User: The target is the putative Se/S carrier protein-like domain-containing protein from a Clostridiales bacterium.

Target sequence: MNDYIIAVFSLRTSTMQFNSALNRGGVKSLVIETPKAASASCGISVRFDIKNLERAKDILKQSGIKNFVRFYRVSFMYNQTRLTPVN

Starting binder: PISEFSDYNLKILLRILIQILNYDDFDFEAFFRASSFDSDESFSVFFEVKSAADGGDSKERISELLMEVLEELDRREQ

Structure prediction before any mutation:
């Protein structure tokens, strides 16, 4: 399994709005259950390919969607899932 | 009402709704037949999904049901 990015929000409506905004903007994205390591309170996140990180950041800023927490890179190394904050 | 579903069946419902939201051709009926539901709740779970999926605005209905399920699961974790 390849590494990917998740965008974490504190509100579910914000998560759904961002997933929609990414797909409308040509960034293929999926809603997923948030990995437990992320400490996200809303339970779902938006997953997308690492190559689209800068474009996803631009879409987020232009959208005005509130309650963004952070991006994480999800890695699968040493038989463990690891979340690394990404700016 | 989803408030009456077991935690187990709510988690299955959550996963089905996420798949429907992400993939246009997900066959949730086949998934239901393969799943080990509590028989008393299986019709309610199935009909909730089918009712939301059959409309012309199915993505909106699926999204609304997903958020309701997540809210109920959060409430149970209190």
């Amino acid at each position: 399994m390849n590494d990917y990015i998740i965008a974490v929000f504190s509100l579910r409506t914000s998560t759904m709005q961002f997933n929609s905004a990414l797909n409308r903007g040509g960034v293929k994205s999926l809603v997923i259950e948030t990995p437990k390591a992320a400490s996200a309170s809303c339970g779902i996140s938006v997953r997308f390919d690492i190559k689209n990180l800068e474009r996803a950041k631009d879409i987020l800023k232009q959208s005005g969607i509130k309650n963004f927490v952070r991006f994480y890179r999800v890695s699968f190394m040493y038989n463990q899932t690891r979340l690394t904050p990404v700016n | 009402p989803i408030s009456e579903f077991s935690d187990y069946n709510l988690k299955i419902l959550l996963r089905i709704l996420i798949q429907i939201l992400n993939y246009d051709d997900f066959d949730f009926e086949a998934f239901f037949r393969a799943s080990s539901f509590d028989s008393d709740e299986s019709f309610s779970v199935f009909f909730e999904v089918k009712s939301a999926a059959d409309g012309g605005d199915s993505k909106e209905r699926i999204s609304e049901l997903l958020m309701e399920v997540l809210e109920e699961l959060d409430r149970r974790e209190q």

Expert: All structures and binding effects discussed here are computed, and none are measured.

User: The first variant has alanine in place of both Leu21, which rests on the target's Met16 and Val31, and Arg33, which has no steady contact. How does the interaction change?

Expert: It is predicted to weaken, so the starting design remains the baseline. Neither alanine holds a target contact, and the binder shifts. Losing leucine's hydrophobic packing may be responsible, but the two mutations cannot be separated.

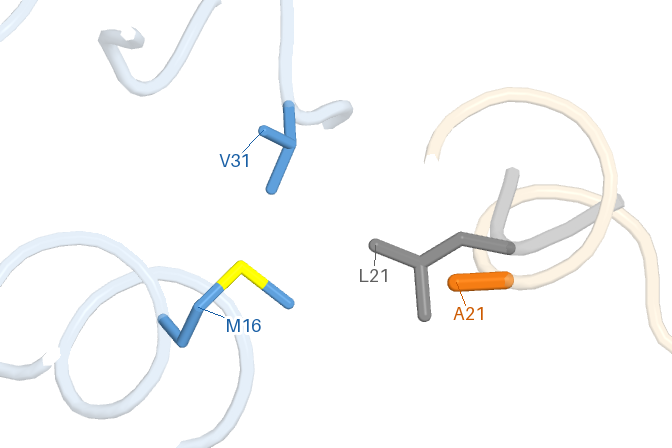
Alanine in place of Leu21 near the target's Met16 and Val31, with the old side chain gray, the new one orange and target residues blue. Dashes in these pictures mark polar contacts in a single prediction; the discussion ignores those that don't recur across predictions.

User: Leu66, in the binder's fourth helix, packs against the target's Met16. Would tyrosine there hurt the grip?

Expert: No, predicted binding holds about steady, and the baseline stays. Tyrosine only grazes the target's Met16 and Val31. The binder shifts, bringing its Met67 and Leu70 onto Met16, which may compensate.

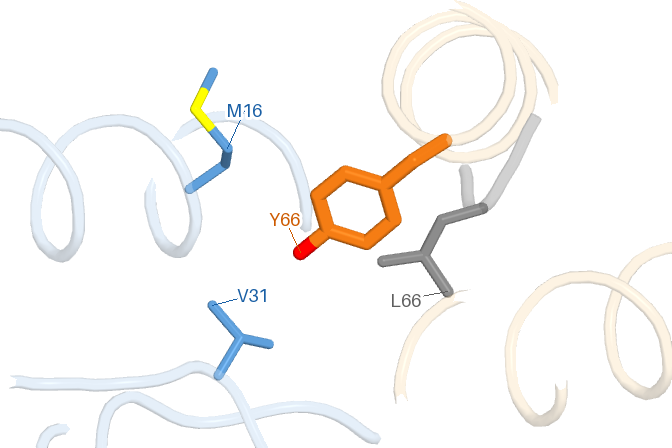
Tyrosine in place of Leu66, with the target's Met16 and Val31.

User: Take glutamate in place of Tyr23, a loop residue against the target's Leu30, with glycine in place of Leu66. What happens?

Expert: Decline, and a large predicted one, with no reliable bound arrangement. Both mutations remove hydrophobic surface, and glycine may loosen the helix, but either could be responsible.

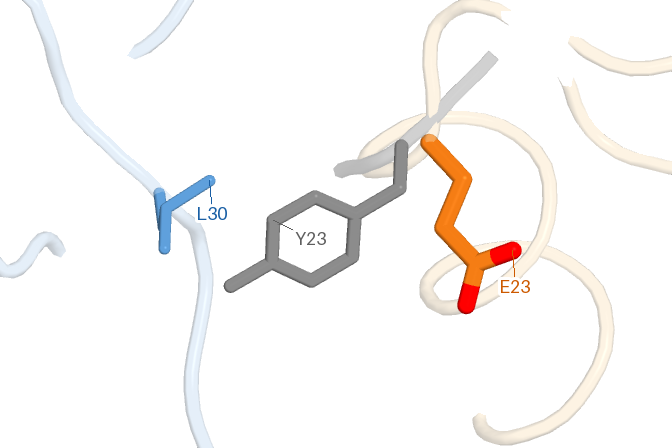
Glutamate in place of Tyr23, with the target's Leu30.

User: Arg15, in the binder's first helix, just brushes the target's Glu33. What does leucine there do to the interaction?

Expert: It diminishes the predicted interaction. Leucine packs against Glu33, but the binder moves and its Leu21 and Tyr23 lose their contacts. A positive side chain probably suits this acidic neighbor better.

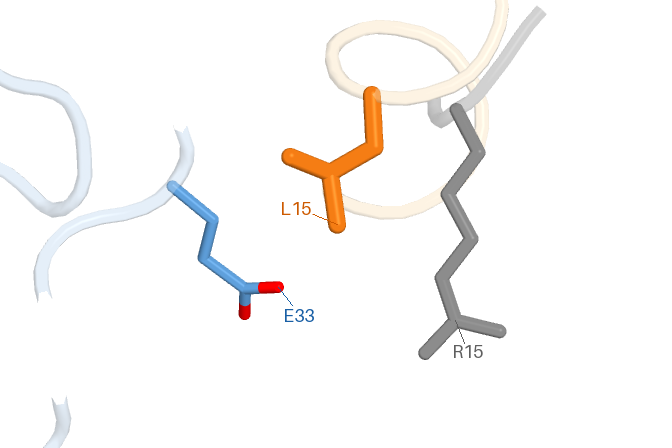
Leucine in place of Arg15, with the target's Glu33.

User: The binder's Leu14 also lies against the target's Glu33. Would glutamine there weaken the hold?

Expert: No, it is predicted to improve it, and this variant becomes the baseline. Gln14 hydrogen-bonds to the target's Arg12. The binder resettles, with Met67 and Leu70 on the target's Met16 and Leu73 on Arg12, while Leu21 and Tyr23 let go. A polar amide seems better suited than leucine to these charged surroundings.

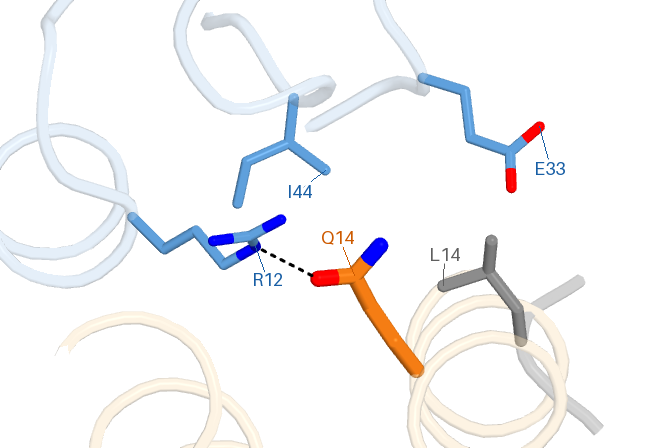
Glutamine in place of Leu14, with the target's Arg12, Glu33 and Ile44.

User: Give a verdict on isoleucine in place of Leu73, which now packs against the target's Arg12.

Expert: Decline, a steep one in the predictions. Ile73 finds no lasting contact, the binder shifts, and Gln14 loses its hydrogen bond. Branching next to the backbone may give isoleucine the wrong shape here.

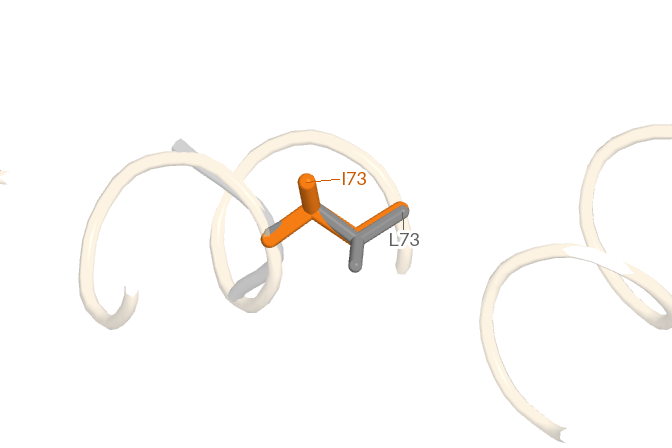
Isoleucine in place of Leu73, with the old binder laid onto the new pose and no target residue close enough to draw.

User: The binder's Asp74 packs against the target's Leu11 and Arg12, forms a salt bridge with Arg12, and hydrogen-bonds to Thr13 and the backbone of both Arg12 and Thr13. How does glutamine there alter the interaction?

Expert: It is predicted to be greatly diminished, with no dependable placement on the target. Glutamine is longer and uncharged, so it probably cannot reproduce that network.

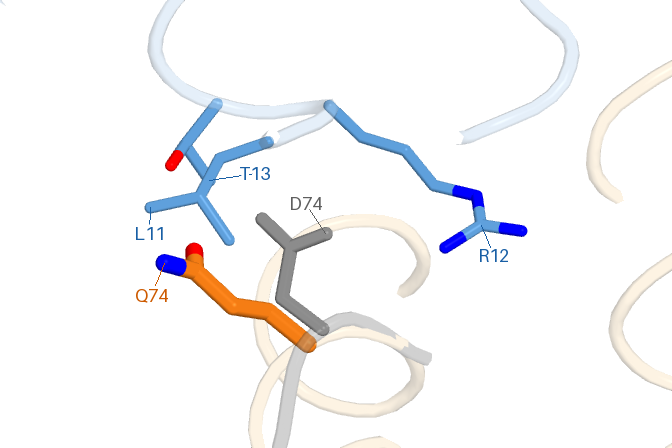
Glutamine in place of Asp74, laid onto the baseline pose, with the target's Leu11, Arg12 and Thr13.

User: Would asparagine in place of that same Asp74 hurt the grip?

Expert: Yes, severely, according to the predictions, and again no convincing complex forms. Asparagine nearly matches aspartate in size, which suggests that the carboxylate itself matters, supplying negative charge and accepting hydrogen bonds.

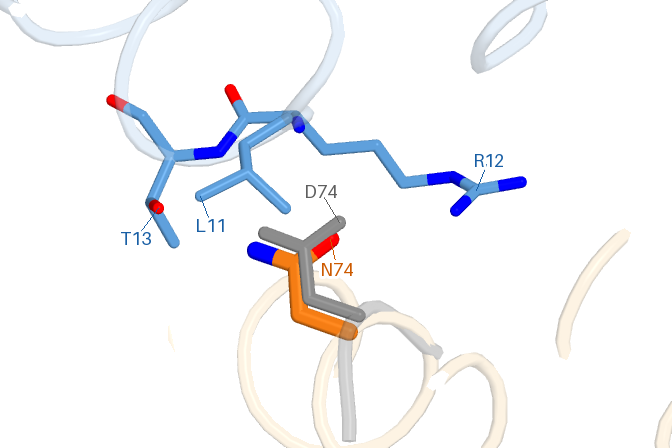
Asparagine in place of Asp74, laid onto the baseline pose, with the target's Leu11, Arg12 and Thr13.

User: And threonine in place of Asp74?

Expert: Decline, predicted to be large. Thr74 hydrogen-bonds to the target's Arg12, but the rest of the network disappears and the binder shifts. A neutral hydroxyl appears to be a poor substitute for the carboxylate.

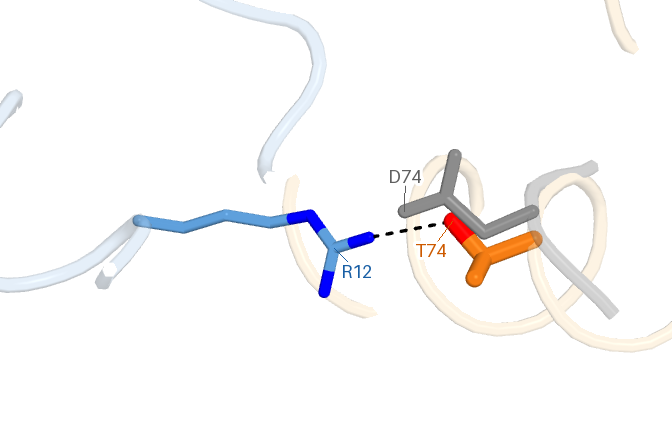
Threonine in place of Asp74, with the old binder laid onto the new pose and the target's Arg12 shown.

User: In the baseline, Arg15 packs against the target's Glu33. How does lysine there affect the interaction?

Expert: It leaves the predicted interaction essentially unaltered, so arginine stays. Lysine keeps the packing and forms a salt bridge with Glu33. Given the earlier leucine result, either positive side chain seems to serve.

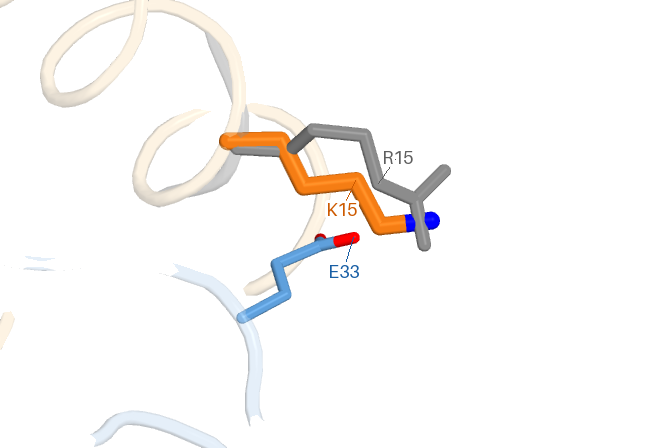
Lysine in place of Arg15, with the target's Glu33.

User: Would phenylalanine in place of Leu73, against the target's Arg12, cost the binder its hold?

Expert: Yes, predicted binding is much weaker. The ring still packs on Arg12, so the contacts do not explain the drop. Together with isoleucine, it suggests that hydrophobicity alone is insufficient here.

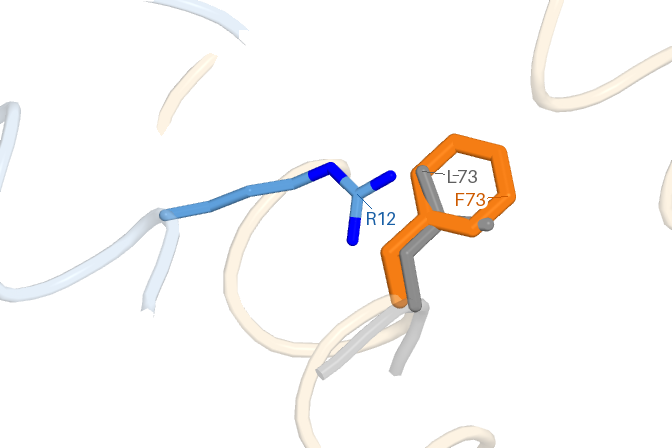
Phenylalanine in place of Leu73, with the target's Arg12.

User: Consider phenylalanine in place of Gln14 and isoleucine in place of Asp74, both hydrogen-bond partners of the target's Arg12. What is the consequence?

Expert: Decline, a severe one in the predictions, with no trustworthy bound structure. Neither new side chain can hydrogen-bond. Losing Asp74 could be enough, judging by its other replacements, so the phenylalanine's share is unknown.

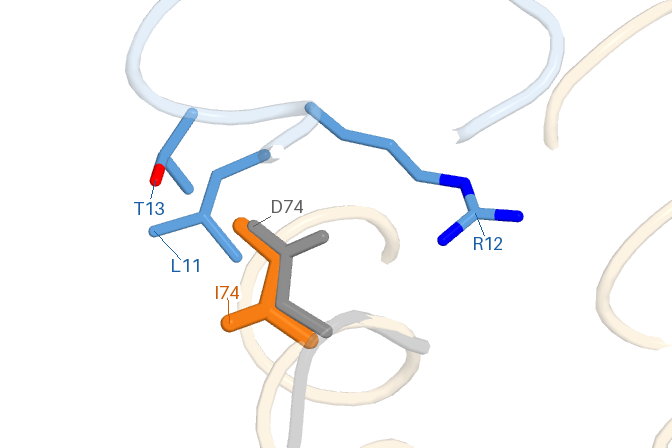
Isoleucine in place of Asp74, laid onto the baseline pose, with the target's Leu11, Arg12 and Thr13.

User: This variant has glycine in place of Val45, a third-helix residue with no stable target contact, and isoleucine in place of Glu71, which skims the target's Thr13. How does the interaction respond?

Expert: It is predicted to be enhanced, and both mutations enter the baseline. Gly45 still has no steady contact and Ile71 only skims Thr13, though the binder's Gln14 now packs on the target's Ile44. The contacts offer little explanation, and neither mutation can be credited alone.

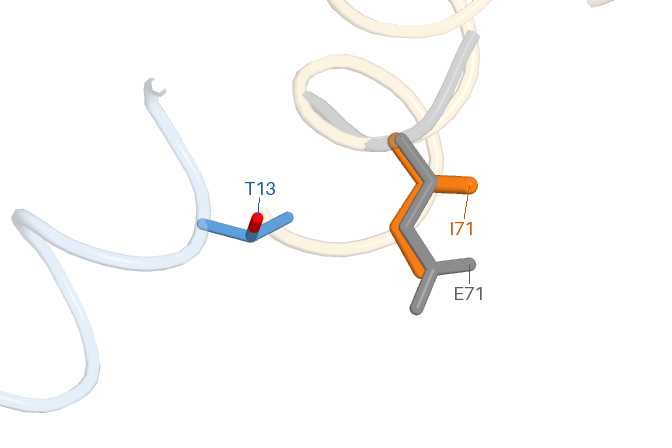
Isoleucine in place of Glu71, with the target's Thr13.

User: The binder's Leu70 packs against the target's Arg12, Met16 and Ile44. Would alanine there hurt the grip?

Expert: No, it is expected to improve it, making this the baseline. Ala70 keeps only the Arg12 contact, but the binder's Ile18 gains packing on the target's Ile32, and Ile71 settles onto Thr13. The smaller side chain may let the helices sit closer to the target.

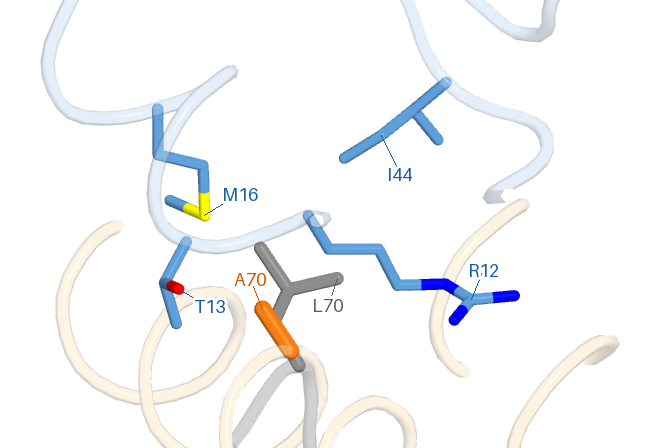
Alanine in place of Leu70, with the target's Arg12, Thr13, Met16 and Ile44.

User: Sum up the effect of leucine in place of Ser63, which lightly touches the target's Met16.

Expert: None to speak of in the predictions, so serine stays. Leucine also just grazes Met16, so its extra bulk apparently adds no useful packing.

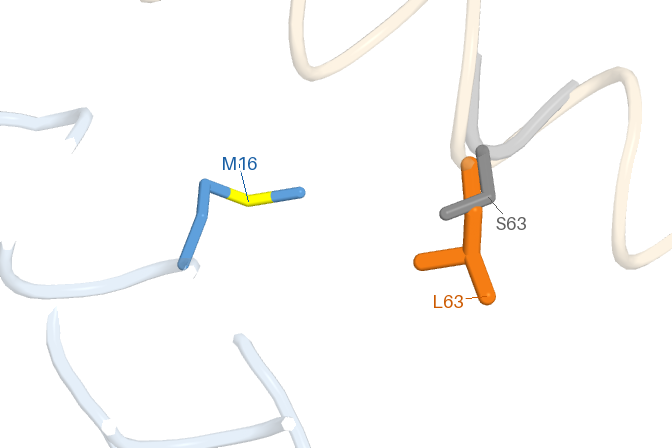
Leucine in place of Ser63, with the target's Met16.

User: Phe31, in the binder's second helix, makes no lasting target contact. What does glycine there do to the interaction?

Expert: Predicted binding is about the same, and the baseline stands. Glycine makes no steady contact either, probably because this position lies outside the interface.

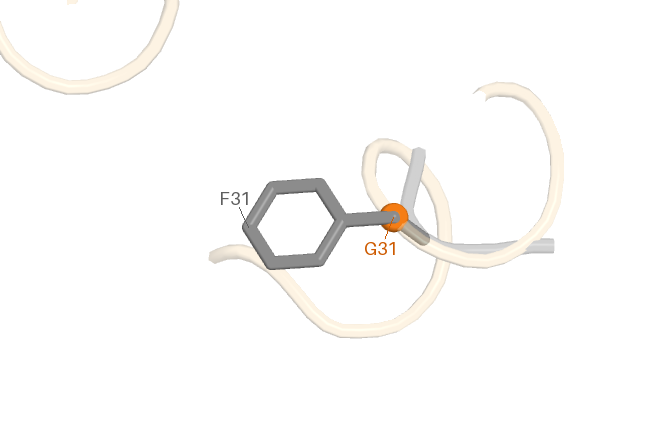
Glycine in place of Phe31, with no target residue close enough to draw.

User: Which design comes out best, and what does this target want?

Expert: The best carries glutamine in place of Leu14, glycine in place of Val45, alanine in place of Leu70 and isoleucine in place of Glu71. It is predicted to bind far better than the start, with a confidently modelled interface.

Final binder: PISEFSDYNLKILQRILIQILNYDDFDFEAFFRASSFDSDESFSGFFEVKSAADGGDSKERISELLMEVAIELDRREQ

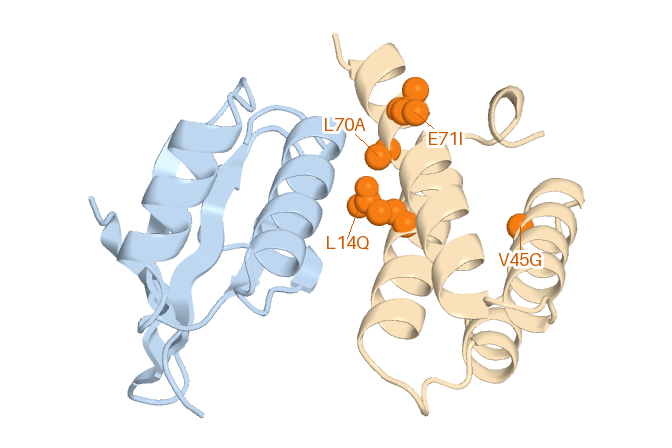
The final complex, with the target pale blue, the binder pale orange and side chains that differ from the start as orange spheres.

The predictions favor a binder built around the target's Arg12. Aspartate at binder position 74 pairs with it and hydrogen-bonds to the adjoining backbone and Thr13. Glutamine at 14 adds a hydrogen bond, Glu77 a salt bridge, and leucine at 73 and a small alanine at 70 pack alongside.

Nearby, they favor a positive residue at binder position 15, facing the target's Glu33. The binder's Leu66 and Met67 cover the target's Met16, Ile71 meets Thr13, and Ile18 lies on Val31 and Ile32. The binder's Asn22 packs on the target's Leu30 and hydrogen-bonds to the Val31 backbone.

The predictions argue against neutral residues at 74, isoleucine or phenylalanine at 73, and leucine at 14, 15 or 70, where a more polar or smaller side chain fares better.